Antibody Fv variants against the YjdM C-terminal domain-containing protein

The target was the bacterial Protein YjdM C-terminal domain-containing protein, with this sequence: MAVVDVNGVELQSGDNIVVIKDLKLKGSKNSVKQGTKAKIRLTKNENEVECKLDKLGTVVLKTEFIRKA

The starting Fv had these heavy (HC) and light (LC) chains, each numbered sequentially: VH: EVQLVQSGAEVKKPGASVKVSCKASGYTFTDYGMHWVRQAPGQGLEWIGGIFLHQGVKVYRRKFQGRVTMTADTSTSTVYMELSSLRSEDTAVYYCARQLDSMGLDVWGQGTLVTVSS VL: DVQVTQSPSSLSASVGDRVTITCRSSQSLLDDDGNNYFSWYLHKPGKAPQLLIYEASKRASGVPDRFSGSGSGTDFTLTISSLQPEDFATYYCMQQYDSPLTFGQGTKVEIK

The two are predicted to dock like this:
């Protein structure tokens, strides 16, 4: 299963990514800011990745919102 | 009328998985967040995680990392929560609850009892 | 994580009593738009929790006016001005300022 970033670049667990747009969490003061860097883990869903973000804990992001670093 | 209707009670053995559904009606499904909260016997309310449907972002409480998966099906306005590697301490009533901005968790499902016993 | 701590854990009261429950947050829940990301819930066995107060002081739809919320920032109070038979329940505060969302440990209000 090929998991790819917004540009079609293949992703693997352990890769570093950059969030490419601000993602406001409706109803919270938290957001995932454009430029946030994270190490990812692949899931069973090819359209998303899992990562840990300092203030948010475990977060799942759509691959369309990330690029490989 | 805004409603959240959850799937029925489940009895599971340790090590199994459970998938609870929450069907929403009466509002624009993708405009709201959806959260899961549980209450074990004799305990308080515990947040498990949530889906911020507009952005497609999911946030899981650290203690459930690796064991919880939340999904949504927009065509049926249904959110699912799957909890794997069940333990007896996962016995609880599981609630879905919707969130609009700073207005808290304004509508709750009826609850789903999950019992984990050997 | 943001901690919210309720006091008391339980109380006994009679119909007609004035009841106060407090909740203290480990950090301010007030944002720069003037909103407190803080709410109160009522929970009875066998029923879903019910939102009572949001944004620290605003009553949710259908909630009787004997319920009021006050406070801002780190210190919040729920007041029931004249306790009714249907108000014997467990009450929870919750913050939604930061993830994870966190609840107080609960306050059980019992009949005296």

Every structure here was modelled, and every verdict on binding is a prediction drawn from those models rather than a measurement.

The first mutant, HC Q99->L, ranked level with the starting baseline. In CDR-H3, the glutamine had rested against target G27 and hydrogen-bonded to its backbone. Leucine kept the packing without the bond, while HC F52 gained contact with G27. The bond may have been dispensable or offset by that contact, and the change was not kept.

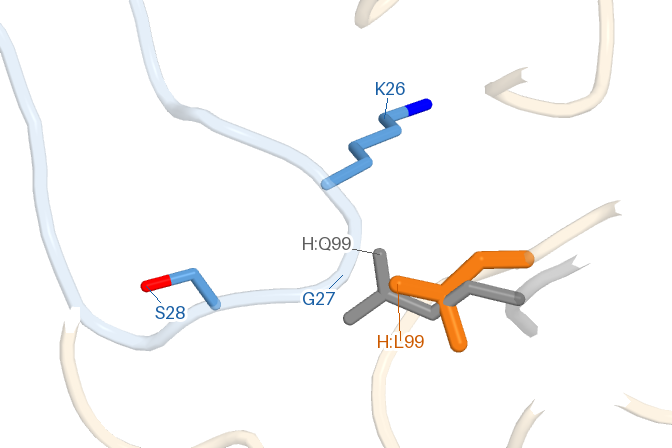
HC Q99->L is shown with the old side chain in gray, the new one in orange, and target K26, G27 and S28 in blue. Each close-up shows one of several predicted models, with close polar atoms joined by dashes; a bond that most other predictions lack is treated as absent in the text.

HC V57->F was predicted to impair binding severely. The CDR-H2 valine had sat against a hydrophobic patch formed by target L23, L25 and L61. With phenylalanine, the complex could not be modelled reliably, so crowding by the larger ring is only a plausible explanation. Valine stayed.

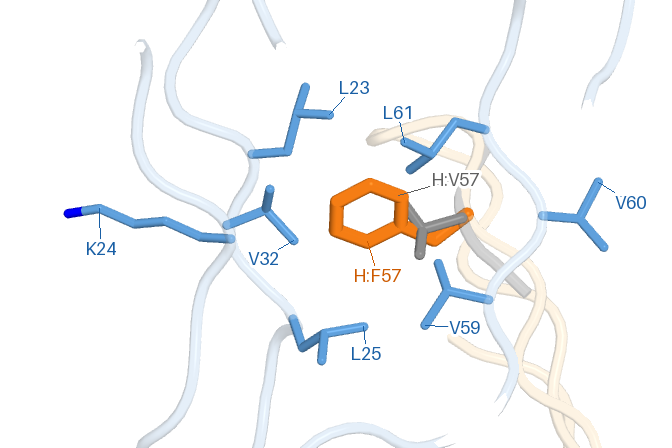
HC V57->F is shown with target residues including L23, L25 and L61.

HC Q55->I came out ahead in the prediction and became the baseline. Both side chains at this CDR-H2 position touched target L23, but nonpolar isoleucine probably suited the leucine better than an amide did. Nearby, HC H54 gained a hydrogen bond to the backbone of target K24 and HC V57 lost contact with L23, so a small shift of the loop may also have contributed.

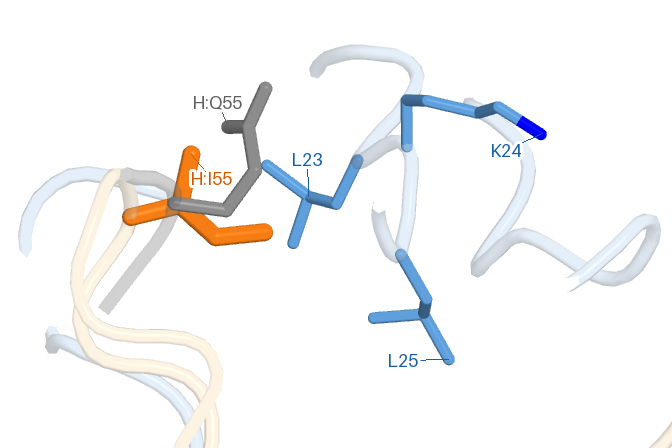
HC Q55->I appears beside target L23, K24 and L25.

The mutant LC D31->E was expected to be a weaker binder and was set aside. Either acid in this CDR-L1 position lay against target K29. However, LC Y97 lost its backbone hydrogen bonds to target S28 and K29, and HC Y60 lost its packing against target T58, although HC Q65 gained a hydrogen bond to target E50. The extra methylene may have nudged the target out of register with CDR-L3.

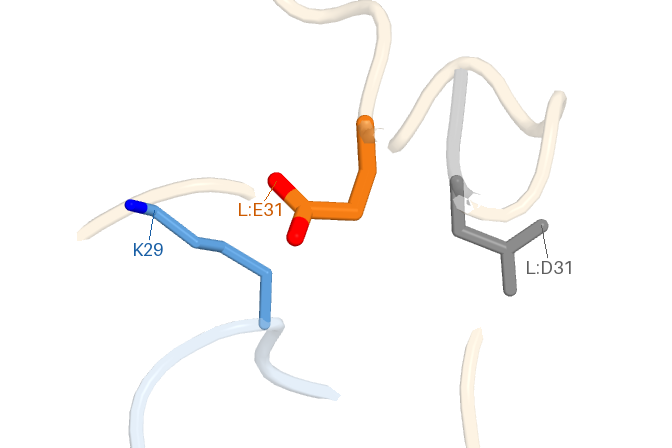
LC D31->E is drawn with target K29.

LC S99->F had an essentially neutral predicted effect. The CDR-L3 serine had only grazed target N30, K55 and L56, whereas phenylalanine settled against L25, S28 and L56. Meanwhile, HC Y60 stopped packing against target T58. The added hydrophobic contact apparently brought no net benefit, and serine was retained.

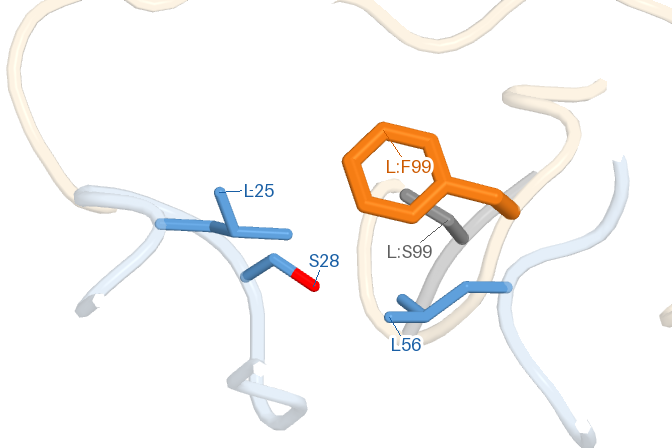
LC S99->F is shown near target L25, S28 and L56.

HC V57->F, now made alongside HC I55, ranked far lower than the baseline and was dropped. This time the ring could be placed, keeping valine's contacts with target L25 and L61 and adding V32 and V59. HC Y60 lost its packing against target T58. Together, the two attempts suggested that the patch could not take a bulky ring without strain, however much surface that ring touched.

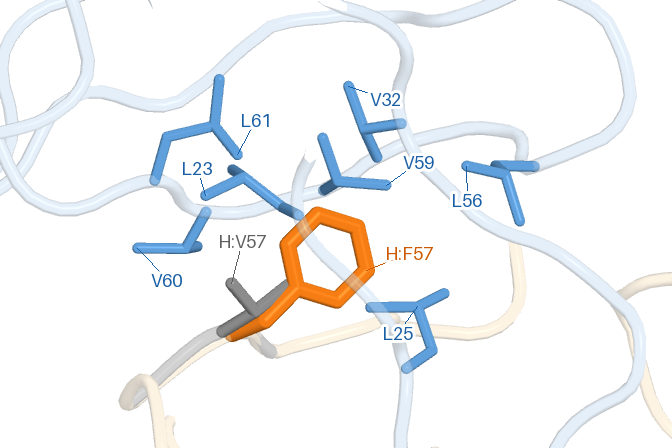
HC V57->F is shown among target residues including L25, V32, V59 and L61.

HC F52->Y was predicted to improve binding and was carried forward. The CDR-H2 phenylalanine had lain against target L25 and K26, while tyrosine kept only the L25 contact. Elsewhere, LC D31 formed a salt bridge with target K29. The added hydroxyl had no evident partner, so the local contacts did not explain the gain, though a subtle repositioning may have favored the salt bridge.

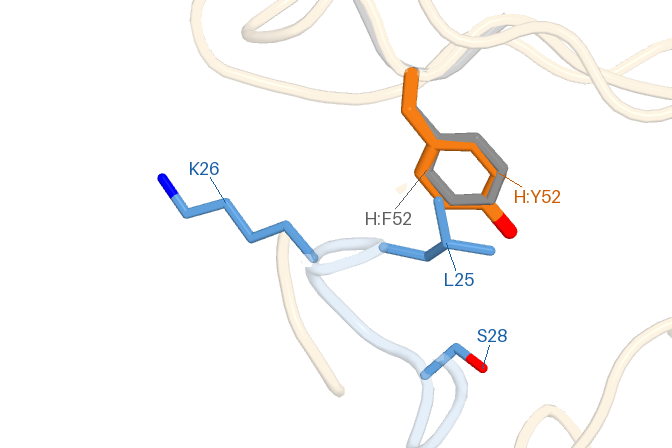
HC F52->Y appears with target L25, K26 and S28.

For HC D101->G, the predicted effect was negative, and the baseline stood. Both aspartate and glycine at this CDR-H3 position made only glancing contact with target K26 and G27, but the salt bridge between LC D31 and target K29 disappeared. Glycine may have loosened the loop, and it also removed a negative charge near a lysine-rich stretch of the target.

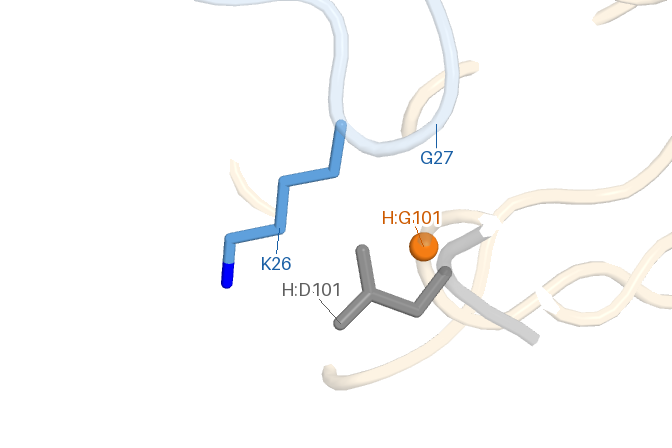
HC D101->G is drawn with target K26 and G27.

HC Y52->I came out far behind in the prediction. Tyrosine had leaned on target L25, and the isoleucine mutant gave no trustworthy bound structure to compare. A shorter, branched side chain presumably could not replace the flat aromatic surface. Tyrosine remained.

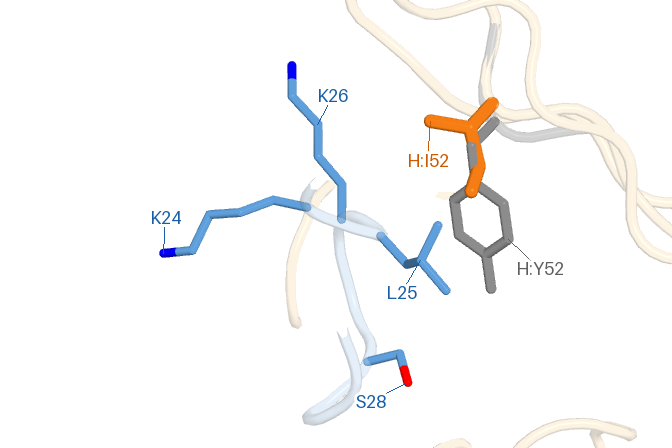
HC Y52->I is shown beside target K24, L25, K26 and S28.

HC G56->N ranked lower and was not adopted. The CDR-H2 glycine had just brushed target V60 and K62. Asparagine packed against K62, and HC D101 gained a hydrogen bond to the backbone of target G27. These added contacts did not account for the decline. One possibility is that the loop needed a backbone shape that glycine adopts more easily.

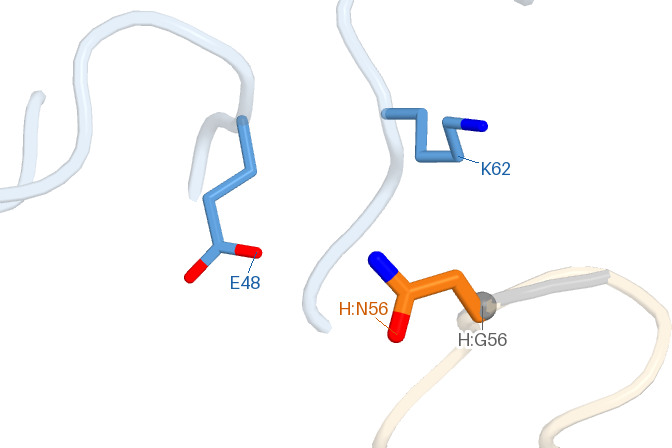
HC G56->N appears with target E48 and K62.

HC D31->E left predicted binding about the same. This CDR-H1 aspartate had no consistent contact with the target, and the longer glutamate only just reached target K26. Exchanging one acid for another at the rim seemed to matter little, and the baseline was unchanged.

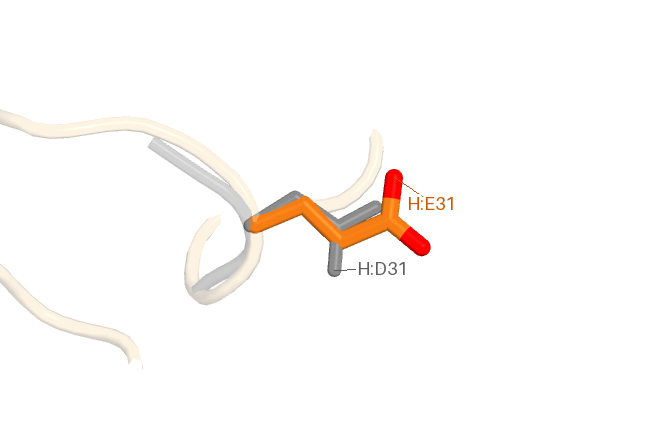
HC D31->E is shown with no target residue close enough to be drawn.

With LC Y37->P, the Fv was expected to be a much weaker binder. The CDR-L1 tyrosine had covered target G27, S28 and K29, whereas proline made no lasting contact. LC S99 also lost its backbone hydrogen bond to target N30, while gaining contact with L56. Losing the ring's broad surface was the likely cause, perhaps compounded by proline's constraint on the backbone. The change was discarded.

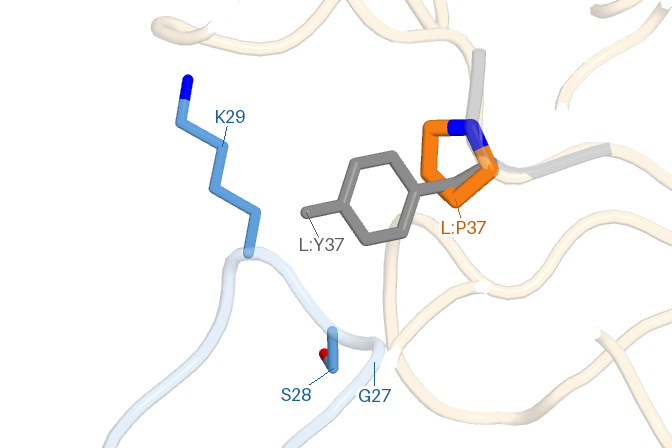
LC Y37->P is drawn beside target G27, S28 and K29.

HC K58->S was predicted to impair binding, so lysine stayed. Serine preserved this CDR-H2 position's packing and backbone hydrogen bond with target V60, but lost the salt bridge to target E48. As no other contact changed, the charge pair was probably what made lysine preferable.

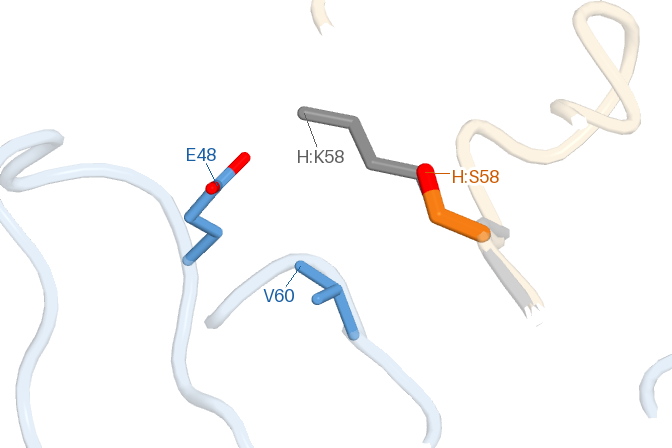
HC K58->S is shown with target E48 and V60.

HC G33->N had a positive predicted effect and joined the baseline. Glycine at this CDR-H1 position had made no regular contact with the target, while asparagine hydrogen-bonded to the backbone of target K26. The short amide appeared to supply a partner for the target loop without displacing any existing contact.

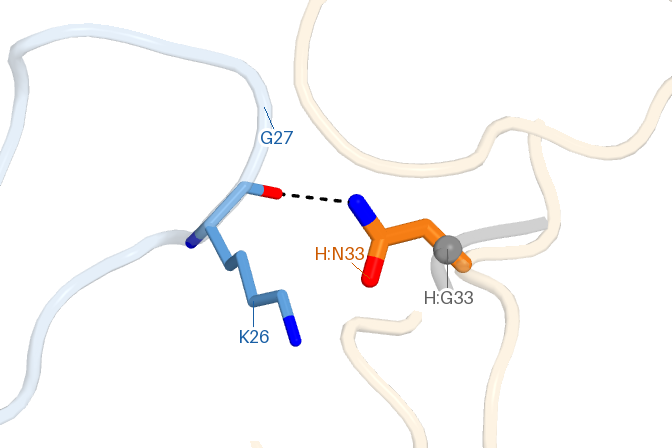
HC G33->N appears beside target K26 and G27.

HC Y52->D ranked far lower and was not kept. Aspartate still touched target L25, while HC V59 gained contact with L25 and HC Q99 a hydrogen bond to the backbone of target K26. However, packing was lost between HC H54 and target K26, HC V57 and target L25, and HC Y60 and target V60. As with isoleucine, removing the ring seemed costly, and a charge beside a leucine probably added to the penalty.

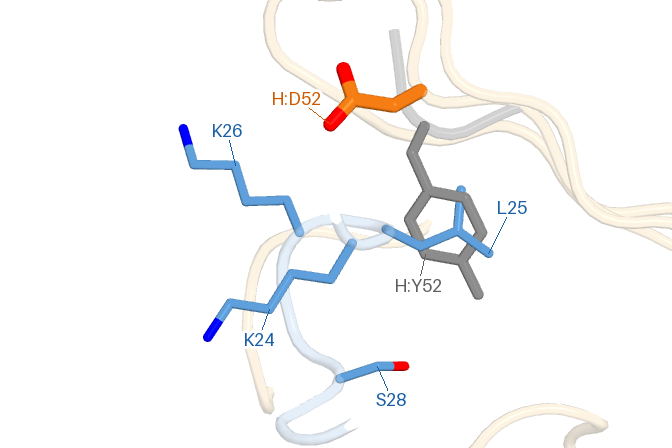
HC Y52->D is drawn with target K24, L25, K26 and S28.

The best design overall carried HC G33->N + HC F52->Y + HC Q55->I. It ranked far higher than the start, its interface was predicted with confidence, and its sequence was: VH: EVQLVQSGAEVKKPGASVKVSCKASGYTFTDYNMHWVRQAPGQGLEWIGGIYLHIGVKVYRRKFQGRVTMTADTSTSTVYMELSSLRSEDTAVYYCARQLDSMGLDVWGQGTLVTVSS VL: DVQVTQSPSSLSASVGDRVTITCRSSQSLLDDDGNNYFSWYLHKPGKAPQLLIYEASKRASGVPDRFSGSGSGTDFTLTISSLQPEDFATYYCMQQYDSPLTFGQGTKVEIK

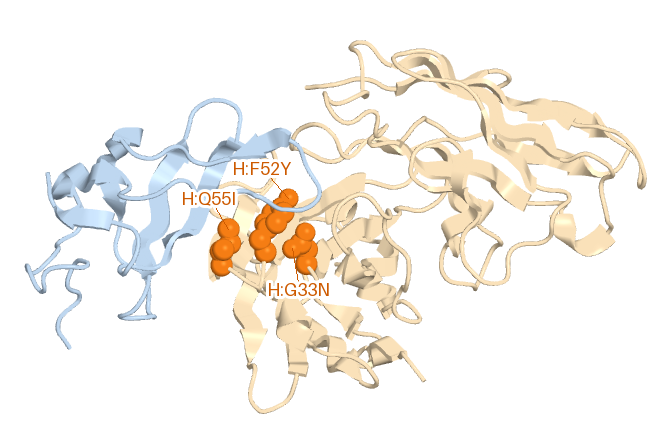
The whole final complex is shown with the target in pale blue, the binder in pale orange, and the side chains that differ from the start as orange spheres.

Overall, the predictions favored a binder that met target L23, L25 and L61 with well-sized hydrophobic surfaces from CDR-H2. That meant isoleucine at HC 55, compact valine at HC 57 and an aromatic ring at HC 52, where tyrosine was the best residue tried. Next to this patch, HC K58 and framework residue HC Y60 paired backbone to backbone with target V60 and T58, respectively, and the positive charge at HC 58 complemented target E48.

Along target K26 to N30, the models favored a short amide at HC 33 to bond with the K26 backbone, a tyrosine at LC 37 to cover G27 through K29, and aspartate over glutamate at LC 31 to face K29. LC Q96 through LC S99 added hydrogen bonds along the same stretch. HC 31, HC 99 and LC 99 each tolerated the one substitution tried, without benefit. The predictions argued most strongly against a bulky ring at HC 57, loss of the ring at HC 52 and proline at LC 37, and also against asparagine at HC 56 or removal of the charges at HC 58 and HC 101.